# Reshaping a nanobody against kynurenine formamidase

Our target is kynurenine formamidase from the Terrabacteria group: MKVYDVSVPLRADMPTYAGEPGPQLDFPSRLSRGDAFTISTLSLGSHTGTHVDAPSHFLDGAPGVDNLPLDALVGPAYVAEFGGDTHITAADLDSMAIPGDCQRVLFKTRNGRFWDDSAFHTDFIALAPDAARSLADRGIRLVGIDYLSIEQFQASPHEVHETLLAGGVVILEGLDLRRVASGGYFLVCAPLNVVGAEGAPARTFLIDQNP

Our starting binder is this nanobody: QVQLQESGGGLVQPGSSLRLSCAASGFKSDNGAMHWVRQAPGKGPEWVSIIFPASGVTNYATSVKGRFSISRDNPSKTLYLQMNSLRPEDSAVYYCARGAVVRRSGGKRILRIRYRGQGTQVTVSS

Co-folded model of the target and the binder:
């Protein structure tokens, strides 16, 4: 059994969507200052690094992250490699070897090269709207992508997010899949259980039970 | 082949109750949100209610909150709308919908619908 941590590290200089401020640690008490213990306050956006989007991110009155179905977050998943230079289309999905009974698909793309860079890149690979519609129609319960958004930068309307979330598909963004080959794994995606939040950071693992 | 079929409408007096049903078939996904939408003569479509089947979360337009109740029988995938204390202004064709997006823009709801049925007429008059 091999466990891959497919989460990105949270640090102040990490890439953030559109260059928004990164996570901050504030230390009211530190052993290095002679205090009795070290403790910090962590401040970060709910969509920082590896994270999930809940339906309330785009759908008013919809469930938040605290109401996501747990059996969408944990279970068999397929890592699908995409080598193209443009957004993933429905036709691209048809040409991938995604199993017909797949419920969780994670897209490994050229985006992985961006994780070595503190700057936010706007030319990341995302889903085209027709791919989002296809995935929502297939009974997919979770879709993941290896950069900070599943949707093209500055898309208007936000059809990819809206289609997936209205279809009951959990969106998992900010994966680091560089060390993971395409194929089947067991996914564990663990978002913070923040009552009423529209998204949350998620520590995420892929388990290869037959290495 | 995706199909939605509404039923249960009729002519009733003010203060009456009706229960609408929507049969769904041909969908591979069991998890998508489902909606009721209504359209009165000469007016645009009005969003009424939403249910997310996996979580059971529901929400309602202000005009019907407290009087209407949306539910779904998950095994049969049948959507219901229980309408109590009906008023003349509730008269409309009622549609069930799936793949719909409801969002706010400039203080109003914008409604895009991917799948809906042919509707069922509800008429409330004395």
């Amino acid at each position: 059994m091999k466990v891959y941590d497919v989460s990105v590290p949270l640090r102040a200089d990490m890439p953030t969507y559109a260059g928004e401020p990164g996570p901050q640690l504030d230390f009211p008490s530190r052993l290095s200052r002679g205090d009795a213990f070290t403790i910090s306050t962590l401040s970060l956006g709910s969509h920082t690094g590896t994270h999930v989007d809940a339906p309330s991110h785009f759908l008013d009155g919809a469930p938040g992250v605290d109401n996501l179905p747990l059996d969408a977050l944990v279970g068999p998943a397929y890592v699908a490699e995409f080598g193209g230079d443009t957004h993933i289309t429905a036709a691209d999905l048809d040409s991938m070897a995604i199993p017909g009974d797949c419920q969780r698909v994670l897209f490994k793309t050229r985006n992985g090269r961006f994780w070595d860079d503190s700057a936010f890149h706007t030319d990341f690979i995302a889903l085209a709207p027709d791919a989002a519609r296809s995935l929502a129609d297939r009974g997919i319960r979770l879709v993941g992508i290896d950069y900070l958004s599943i949707e093209q930068f500055q898309a208007s309307p936000h059809e990819v997010h809206e289609t997936l979330l209205a279809g009951g598909v959990v969106i998992l963004e900010g994966l680091d899949l560089r060390r993971v080959a395409s194929g089947g794994y067991f996914l564990v995606c663990a978002p913070l259980n923040v009552v009423g939040a529209e998204g949350a950071p998620a520590r995420t693992f892929l388990i290869d039970q037959n290495p | 082949q995706v199909q939605l079929q509404e039923s249960g409408g009729g002519l009733v007096q003010p203060g009456s109750s009706l229960r609408l049903s929507c049969a769904a078939s041909g969908f591979k996904s069991d998890n998508g949100a489902m909606h009721w939408v209504r359209q009165a003569p000469g007016k645009g479509p009005e969003w009424v209610s939403i249910i997310f089947p996996a979580s059971g979360v529901t929400n309602y337009a202000t005009s019907v909150k407290g009087r209407f109740s949306i539910s779904r029988d998950n095994p049969s995938k049948t959507l219901y709308l229980q309408m109590n204390s009906l008023r003349p202004e509730d008269s409309a064709v009622y549609y069930c919908a799936r793949g719909a997006v409801v969002r706010r823009s400039g203080g109003k709801r914008i409604l895009r619908i991917r799948y809906r049925g042919q509707g069922t007429q509800v008429t409330v008059s004395s």

Let's look at the site, numbering each chain sequentially rather than by an antibody scheme. The binder's CDR2 loop covers a largely nonpolar target patch around Pro55, Leu59, Pro63 and Pro69. CDR1 makes a backbone hydrogen bond to target Ala166, while CDR3 arginines form salt bridges with target Glu162 and Asp137, both on helices.

Every structure and outcome here is computed, not measured. We compare each design with the best so far, the parent sequence, which stays unless something surpasses it.

## 1. Phe52Leu

We begin in CDR2 with Phe52Leu, replacing a ring that rests on target Pro55, Leu59, Ala62 and Pro63. Predicted affinity falls. The variant cannot be placed reliably, but leucine may be too small for this patch.

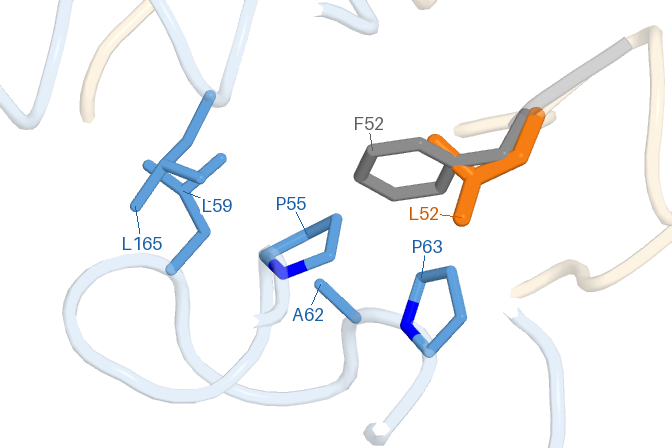
Phe52Leu overlaid on the parent's pose, with the old side chain gray, the new one orange, and target residues including Pro55, Leu59 and Pro63 blue. Each close-up shows one of several predicted models, with close polar atoms joined by dashes; the text goes by what most predictions agree on, which may be fewer bonds.

## 2. Ser55Arg

Ser55Arg lengthens a CDR2 residue that only grazes target Pro63 and Asn67. This is expected to hurt. No dependable complex emerges; perhaps a long, charged side chain is hard to accommodate here.

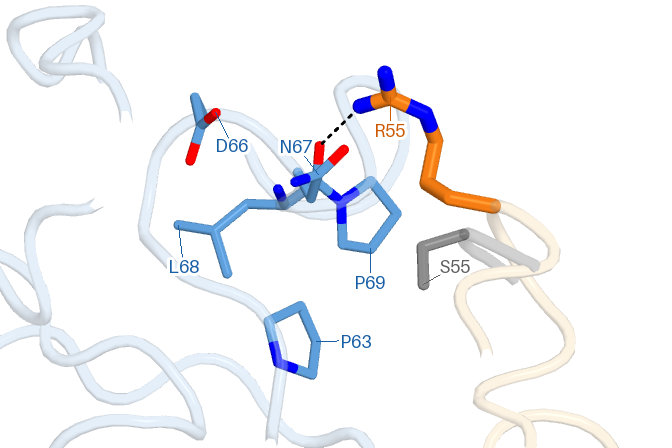
Ser55Arg beside target Pro63, Asn67 and Leu68.

## 3. Val101Asn

In CDR3, Val101Asn puts an amide where valine leans against target Glu162. Computed binding goes down. The geometry is uncertain, though losing a nonpolar contact is a plausible cause.

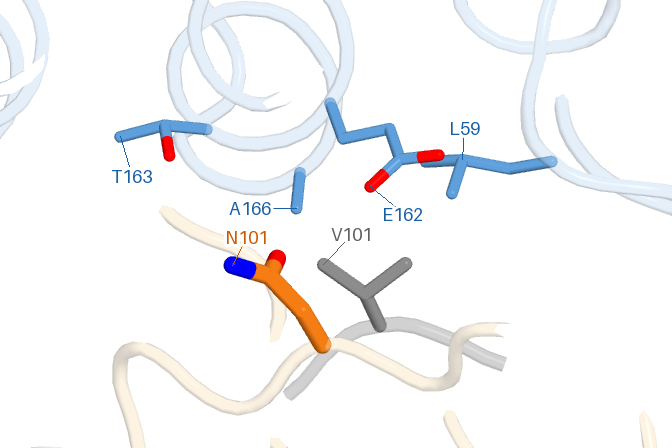
Val101Asn with target Leu59, Glu162 and Ala166.

## 4. Gly32Phe

Gly32Phe adds a ring to CDR1, where glycine brushes target Ala166, Gly167 and Gly168. The substitution is predicted to be deleterious. With no trustworthy arrangement to inspect, we can only suspect crowding against the target's backbone.

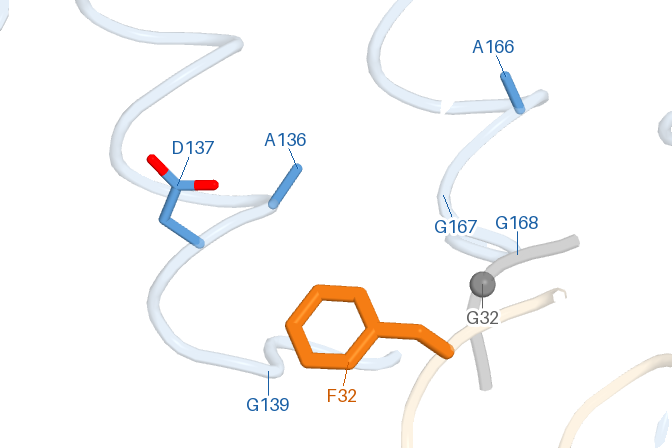
Gly32Phe near target Ala166, Gly167 and Gly168.

## 5. Val102Met

Val102Met alters a CDR3 residue with no consistent target partner. Predicted affinity drops. The binder's placement becomes unclear, and the contacts offer no explanation.

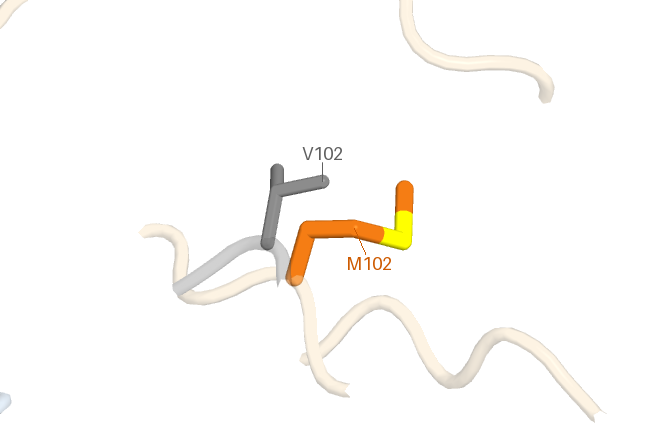
Val102Met, with no target residue near enough to draw.

## 6. Asn31Glu and Gly32His

Now we pair Asn31Glu with Gly32His in CDR1. Both original residues skim target Gly167 and Gly168, and the asparagine also lies by target Arg141. Together they are expected to hurt. The complex is poorly defined; bulk at binder position 32 may again matter, but we cannot separate the substitutions.

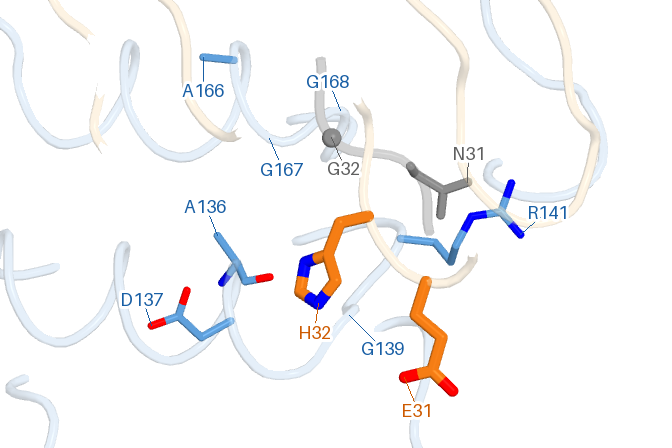
Asn31Glu and Gly32His near target Arg141, Gly167 and Gly168.

## 7. Asn59His and Val101Ile

Asn59His changes a CDR2 residue in faint contact with target Gly61, while Val101Ile enlarges the valine on target Glu162. Computed binding goes down. Isoleucine is a conservative replacement, but without a credible structure or separate tests, the cause stays open.

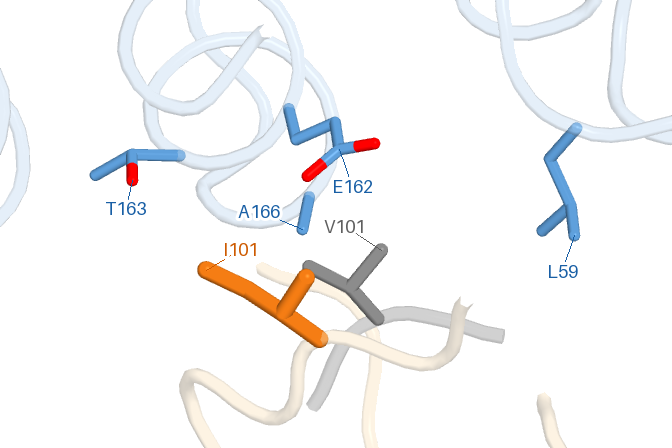
Val101Ile among target Leu59, Glu162 and Thr163.

## 8. Val101Arg and Arg112Tyr

Val101Arg and Arg112Tyr replace CDR3 residues that meet target Glu162, through packing and a salt bridge respectively. Predicted affinity falls. The binder finds no convincing position, and possibly the new arginine cannot stand in for the one removed.

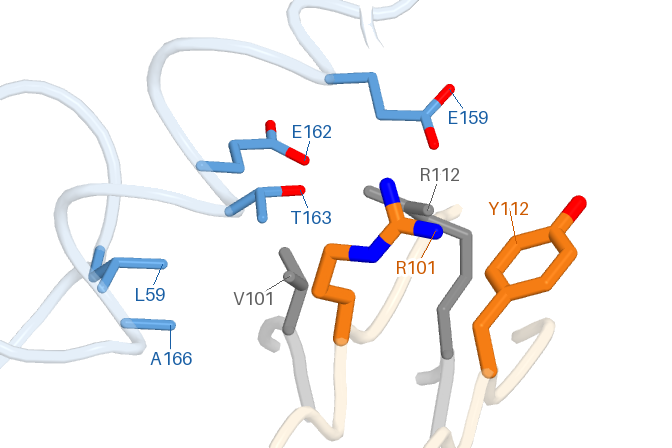
Val101Arg and Arg112Tyr around target Glu159 and Glu162.

## 9. Ser29Thr and Ala100Val

Ser29Thr and Ala100Val each introduce a branched side chain. The CDR1 serine lightly meets target Ala136, Asp137, Gly139 and Gly167, and the CDR3 alanine just reaches target Ala166. The pair is predicted to be deleterious. Space may be tight at either spot, though the structure is too uncertain to tell.

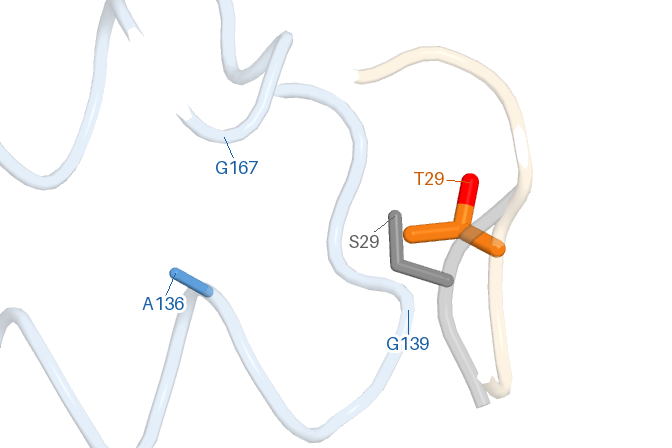
Ser29Thr beside target Ala136, Gly139 and Gly167.

## 10. Phe52Trp

Phe52Trp exchanges the CDR2 ring lying on target Pro55, Leu59, Ala62 and Pro63. Predicted affinity rises, and this becomes the parent sequence.

Tryptophan keeps those partners and adds target Leu165 and Ala166. Elsewhere, binder Ser55 settles against target Asn67, and binder Tyr115 hydrogen-bonds to target Asp137. Recall that leucine goes the other way: the series suggests this patch rewards a broad aromatic surface.

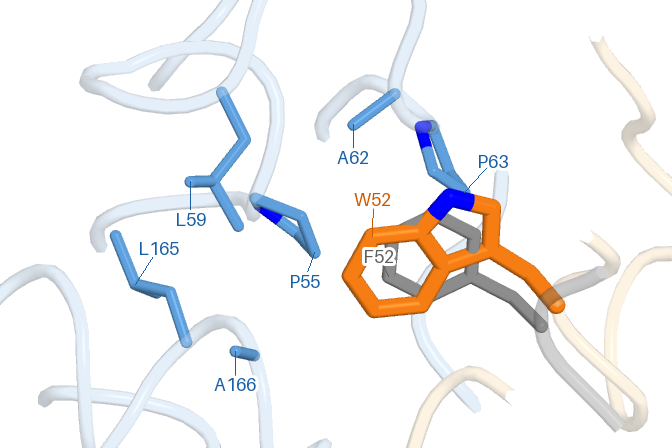
Phe52Trp with target Pro55, Leu59, Pro63, Leu165 and Ala166.

## 11. Ser55Arg

With Trp52 in place, Ser55Arg replaces a serine now resting on target Asn67. Computed binding goes down. Arginine keeps that contact and hydrogen-bonds to the backbone of target Leu68, while binder Ala54 meets target Pro69. These gains may not repay the cost of confining a flexible, charged side chain.

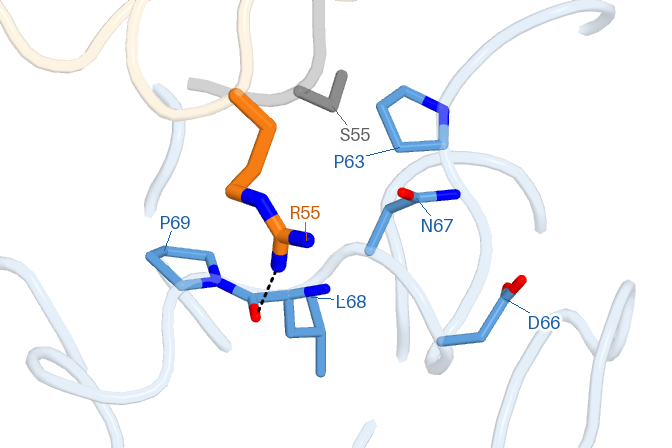
Ser55Arg alongside target Asn67, Leu68 and Pro69.

## 12. Ser55Tyr and Val101Ala

Ser55Tyr enlarges the residue on target Asn67, and Val101Ala shrinks the one on target Glu162. The combination is expected to hurt.

Tyrosine spreads over target Pro55, Pro63 and Asn67 through Pro69, and new polar links form elsewhere with target Asp60 and Gly61. However, alanine scarcely reaches Glu162, and binder Lys28 leaves target Arg138. Those losses may outweigh the gains, though either substitution could be responsible.

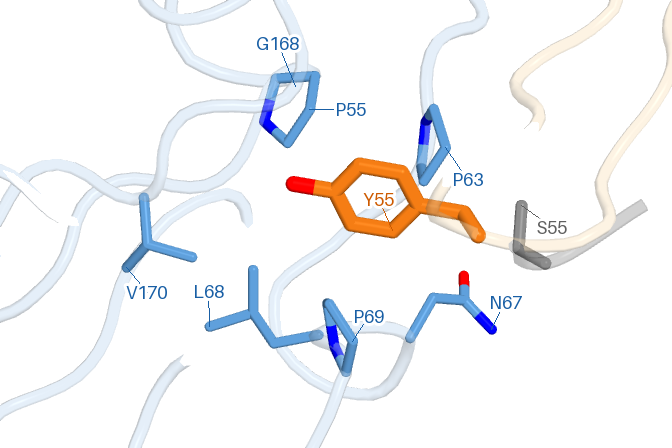
Ser55Tyr among target Pro55, Pro63, Asn67 and Pro69.

## 13. Lys28Thr and Pro53Val

Lys28Thr shortens the CDR1 lysine lying against target Arg138, while Pro53Val replaces a CDR2 proline without lasting target contacts. Predicted affinity falls. Threonine trades the packing for a hydrogen bond to target Asp137's backbone, and valine remains unengaged. Lost packing or a loosened CDR2 could account for it.

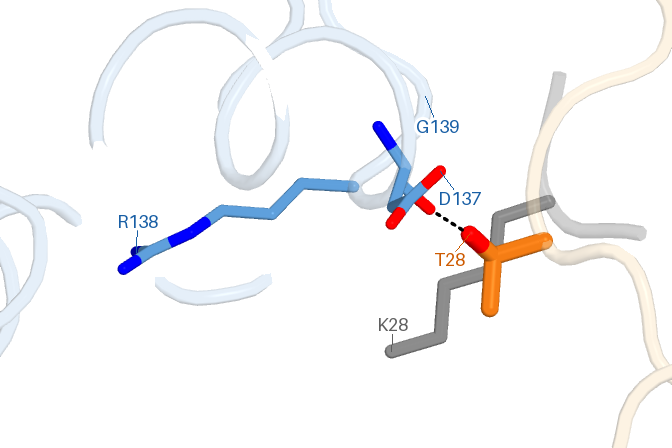
Lys28Thr near target Asp137, Arg138 and Gly139.

## 14. Ala54Asp

Ala54Asp adds a charge in CDR2, where this parent's alanine has no stable target partner. It is predicted to be deleterious. Yet aspartate touches target Pro69 and forms a salt bridge with target Arg141. Stripping water from the carboxylate may cost more than the bridge returns.

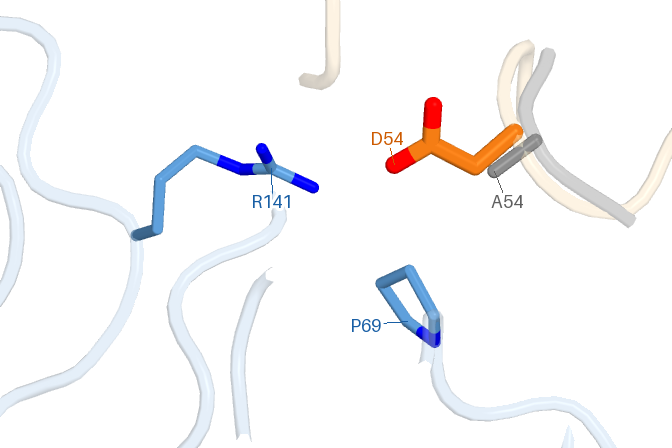
Ala54Asp with target Pro69 and Arg141.

## 15. Asn31Ser

Asn31Ser trims a CDR1 side chain sitting against target Gly168. The change is predicted to be roughly neutral, so the parent sequence stays. Serine only brushes target Gly167 and Gly168, suggesting that the asparagine's packing contributes little in this parent.

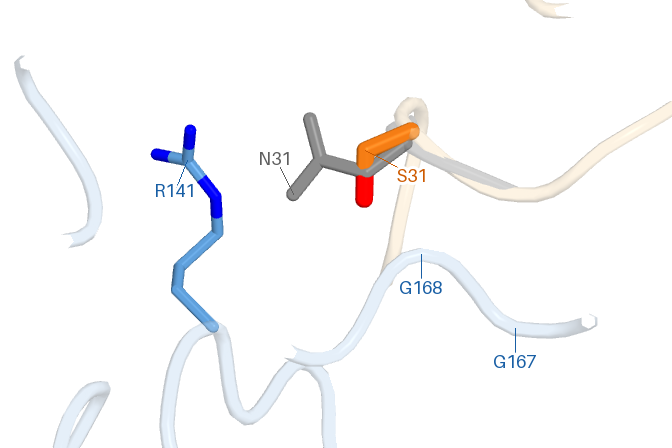
Asn31Ser beside target Arg141, Gly167 and Gly168.

## 16. Lys28Asp

Lys28Asp reverses the charge of the residue against target Arg138. Computed binding goes down. Aspartate still touches that arginine, but no salt bridge appears. Lysine's long hydrocarbon stem may suit this spot better than a short side chain, even one of complementary charge.

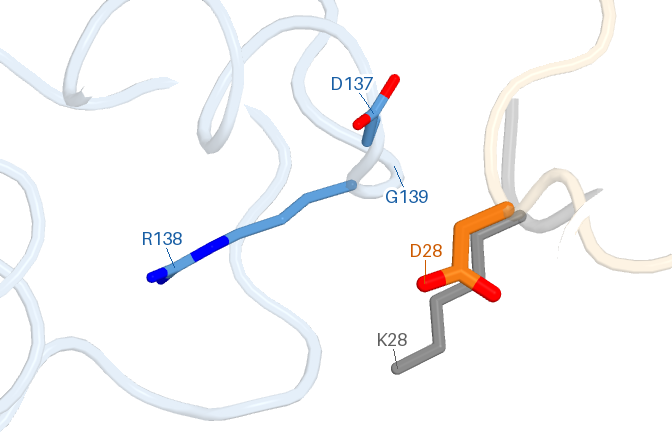
Lys28Asp next to target Asp137 and Arg138.

## 17. Val57Tyr and Gly99His

Val57Tyr replaces a CDR2 valine on target Pro63, and Gly99His replaces a CDR3 glycine with no regular target contact. Predicted affinity rises sharply, and both enter the parent sequence.

Tyrosine covers target Ala62, Pro63 and Asn67 and hydrogen-bonds to target Gly61's backbone. Histidine reaches target Ala136 and Gly167. The binder also shifts: its Trp52 leaves target Leu59 and Ala62 and gains Gly168, its Ile50 takes up Ala62, and its Asn31 meets target Arg141. Binder Ala33 loses its backbone bond to target Ala166. The rings plausibly fill space on separate parts of the site, but neither can be credited alone.

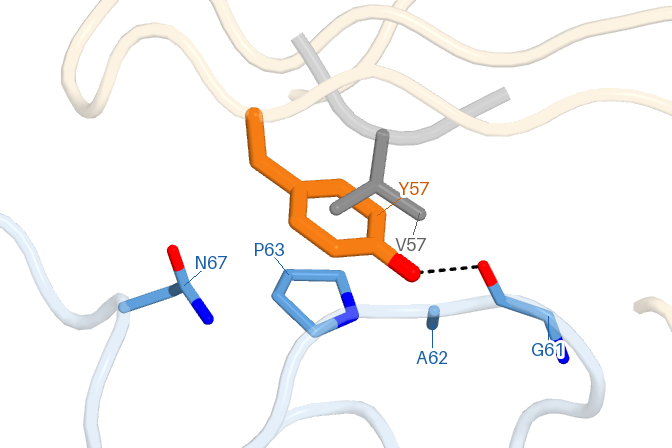
Val57Tyr with target Gly61, Ala62, Pro63 and Asn67.

## 18. Lys28Thr and Val101Ala

Lys28Thr and Val101Ala shorten the lysine on target Arg138 and the valine now touching target Leu59 and Glu162. This design is expected to hurt. Threonine retains Arg138 and hydrogen-bonds to target Asp137's backbone, while alanine keeps Glu162 but loses Leu59. That missing nonpolar contact may matter, although the two effects are not separated.

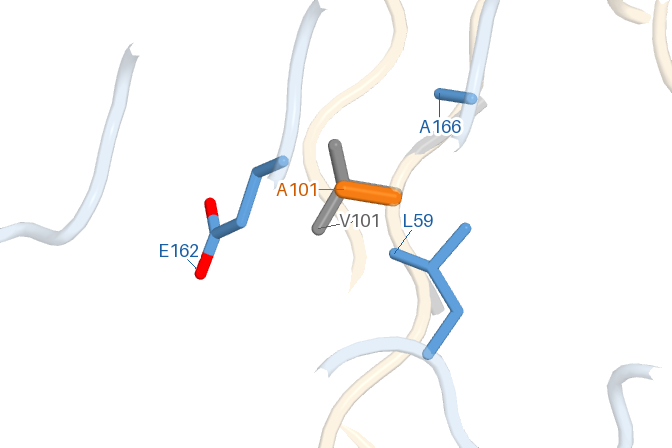
Val101Ala near target Leu59, Glu162 and Ala166.

## What this target wants

The best design carries Phe52Trp, Val57Tyr and Gly99His: QVQLQESGGGLVQPGSSLRLSCAASGFKSDNGAMHWVRQAPGKGPEWVSIIWPASGYTNYATSVKGRFSISRDNPSKTLYLQMNSLRPEDSAVYYCARHAVVRRSGGKRILRIRYRGQGTQVTVSS

Its computed binding is far better than the starting nanobody's, and its interface is modelled with confidence.

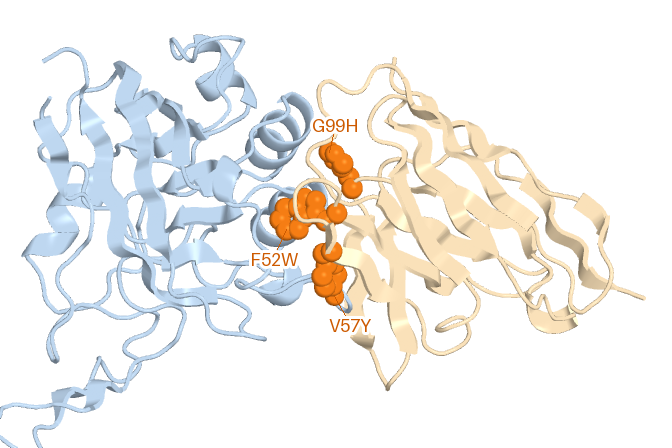
The whole final complex, with the target pale blue, the binder pale orange, and the Phe52Trp, Val57Tyr and Gly99His side chains as orange spheres.

So what should we take away? The predictions favor large aromatics in CDR2, with Trp52 over target Pro55, Pro63, Leu68 and Pro69. They also favor, as a pair, binder Tyr57 along the target's Gly61 loop and binder His99 against target Ala136 and Gly167.

Around these, the modelled interface matches target acids with CDR3 arginines: Arg103 and Arg112 with Glu162, Arg104 and Arg109 with Asp60, and Arg114 with Asp137, though none is tested alone. The predictions also support keeping the binder's long Lys28 on target Arg138, its compact, nonpolar Val101 on target Leu59 and Glu162, and its Val102, whose backbone bonds to target Asp60.

They discourage bulk at binder positions 32 and 55, acids at 28 and 54, and leucine at 52. Remember, too, that an added hydrogen bond or salt bridge does not by itself mean higher predicted affinity.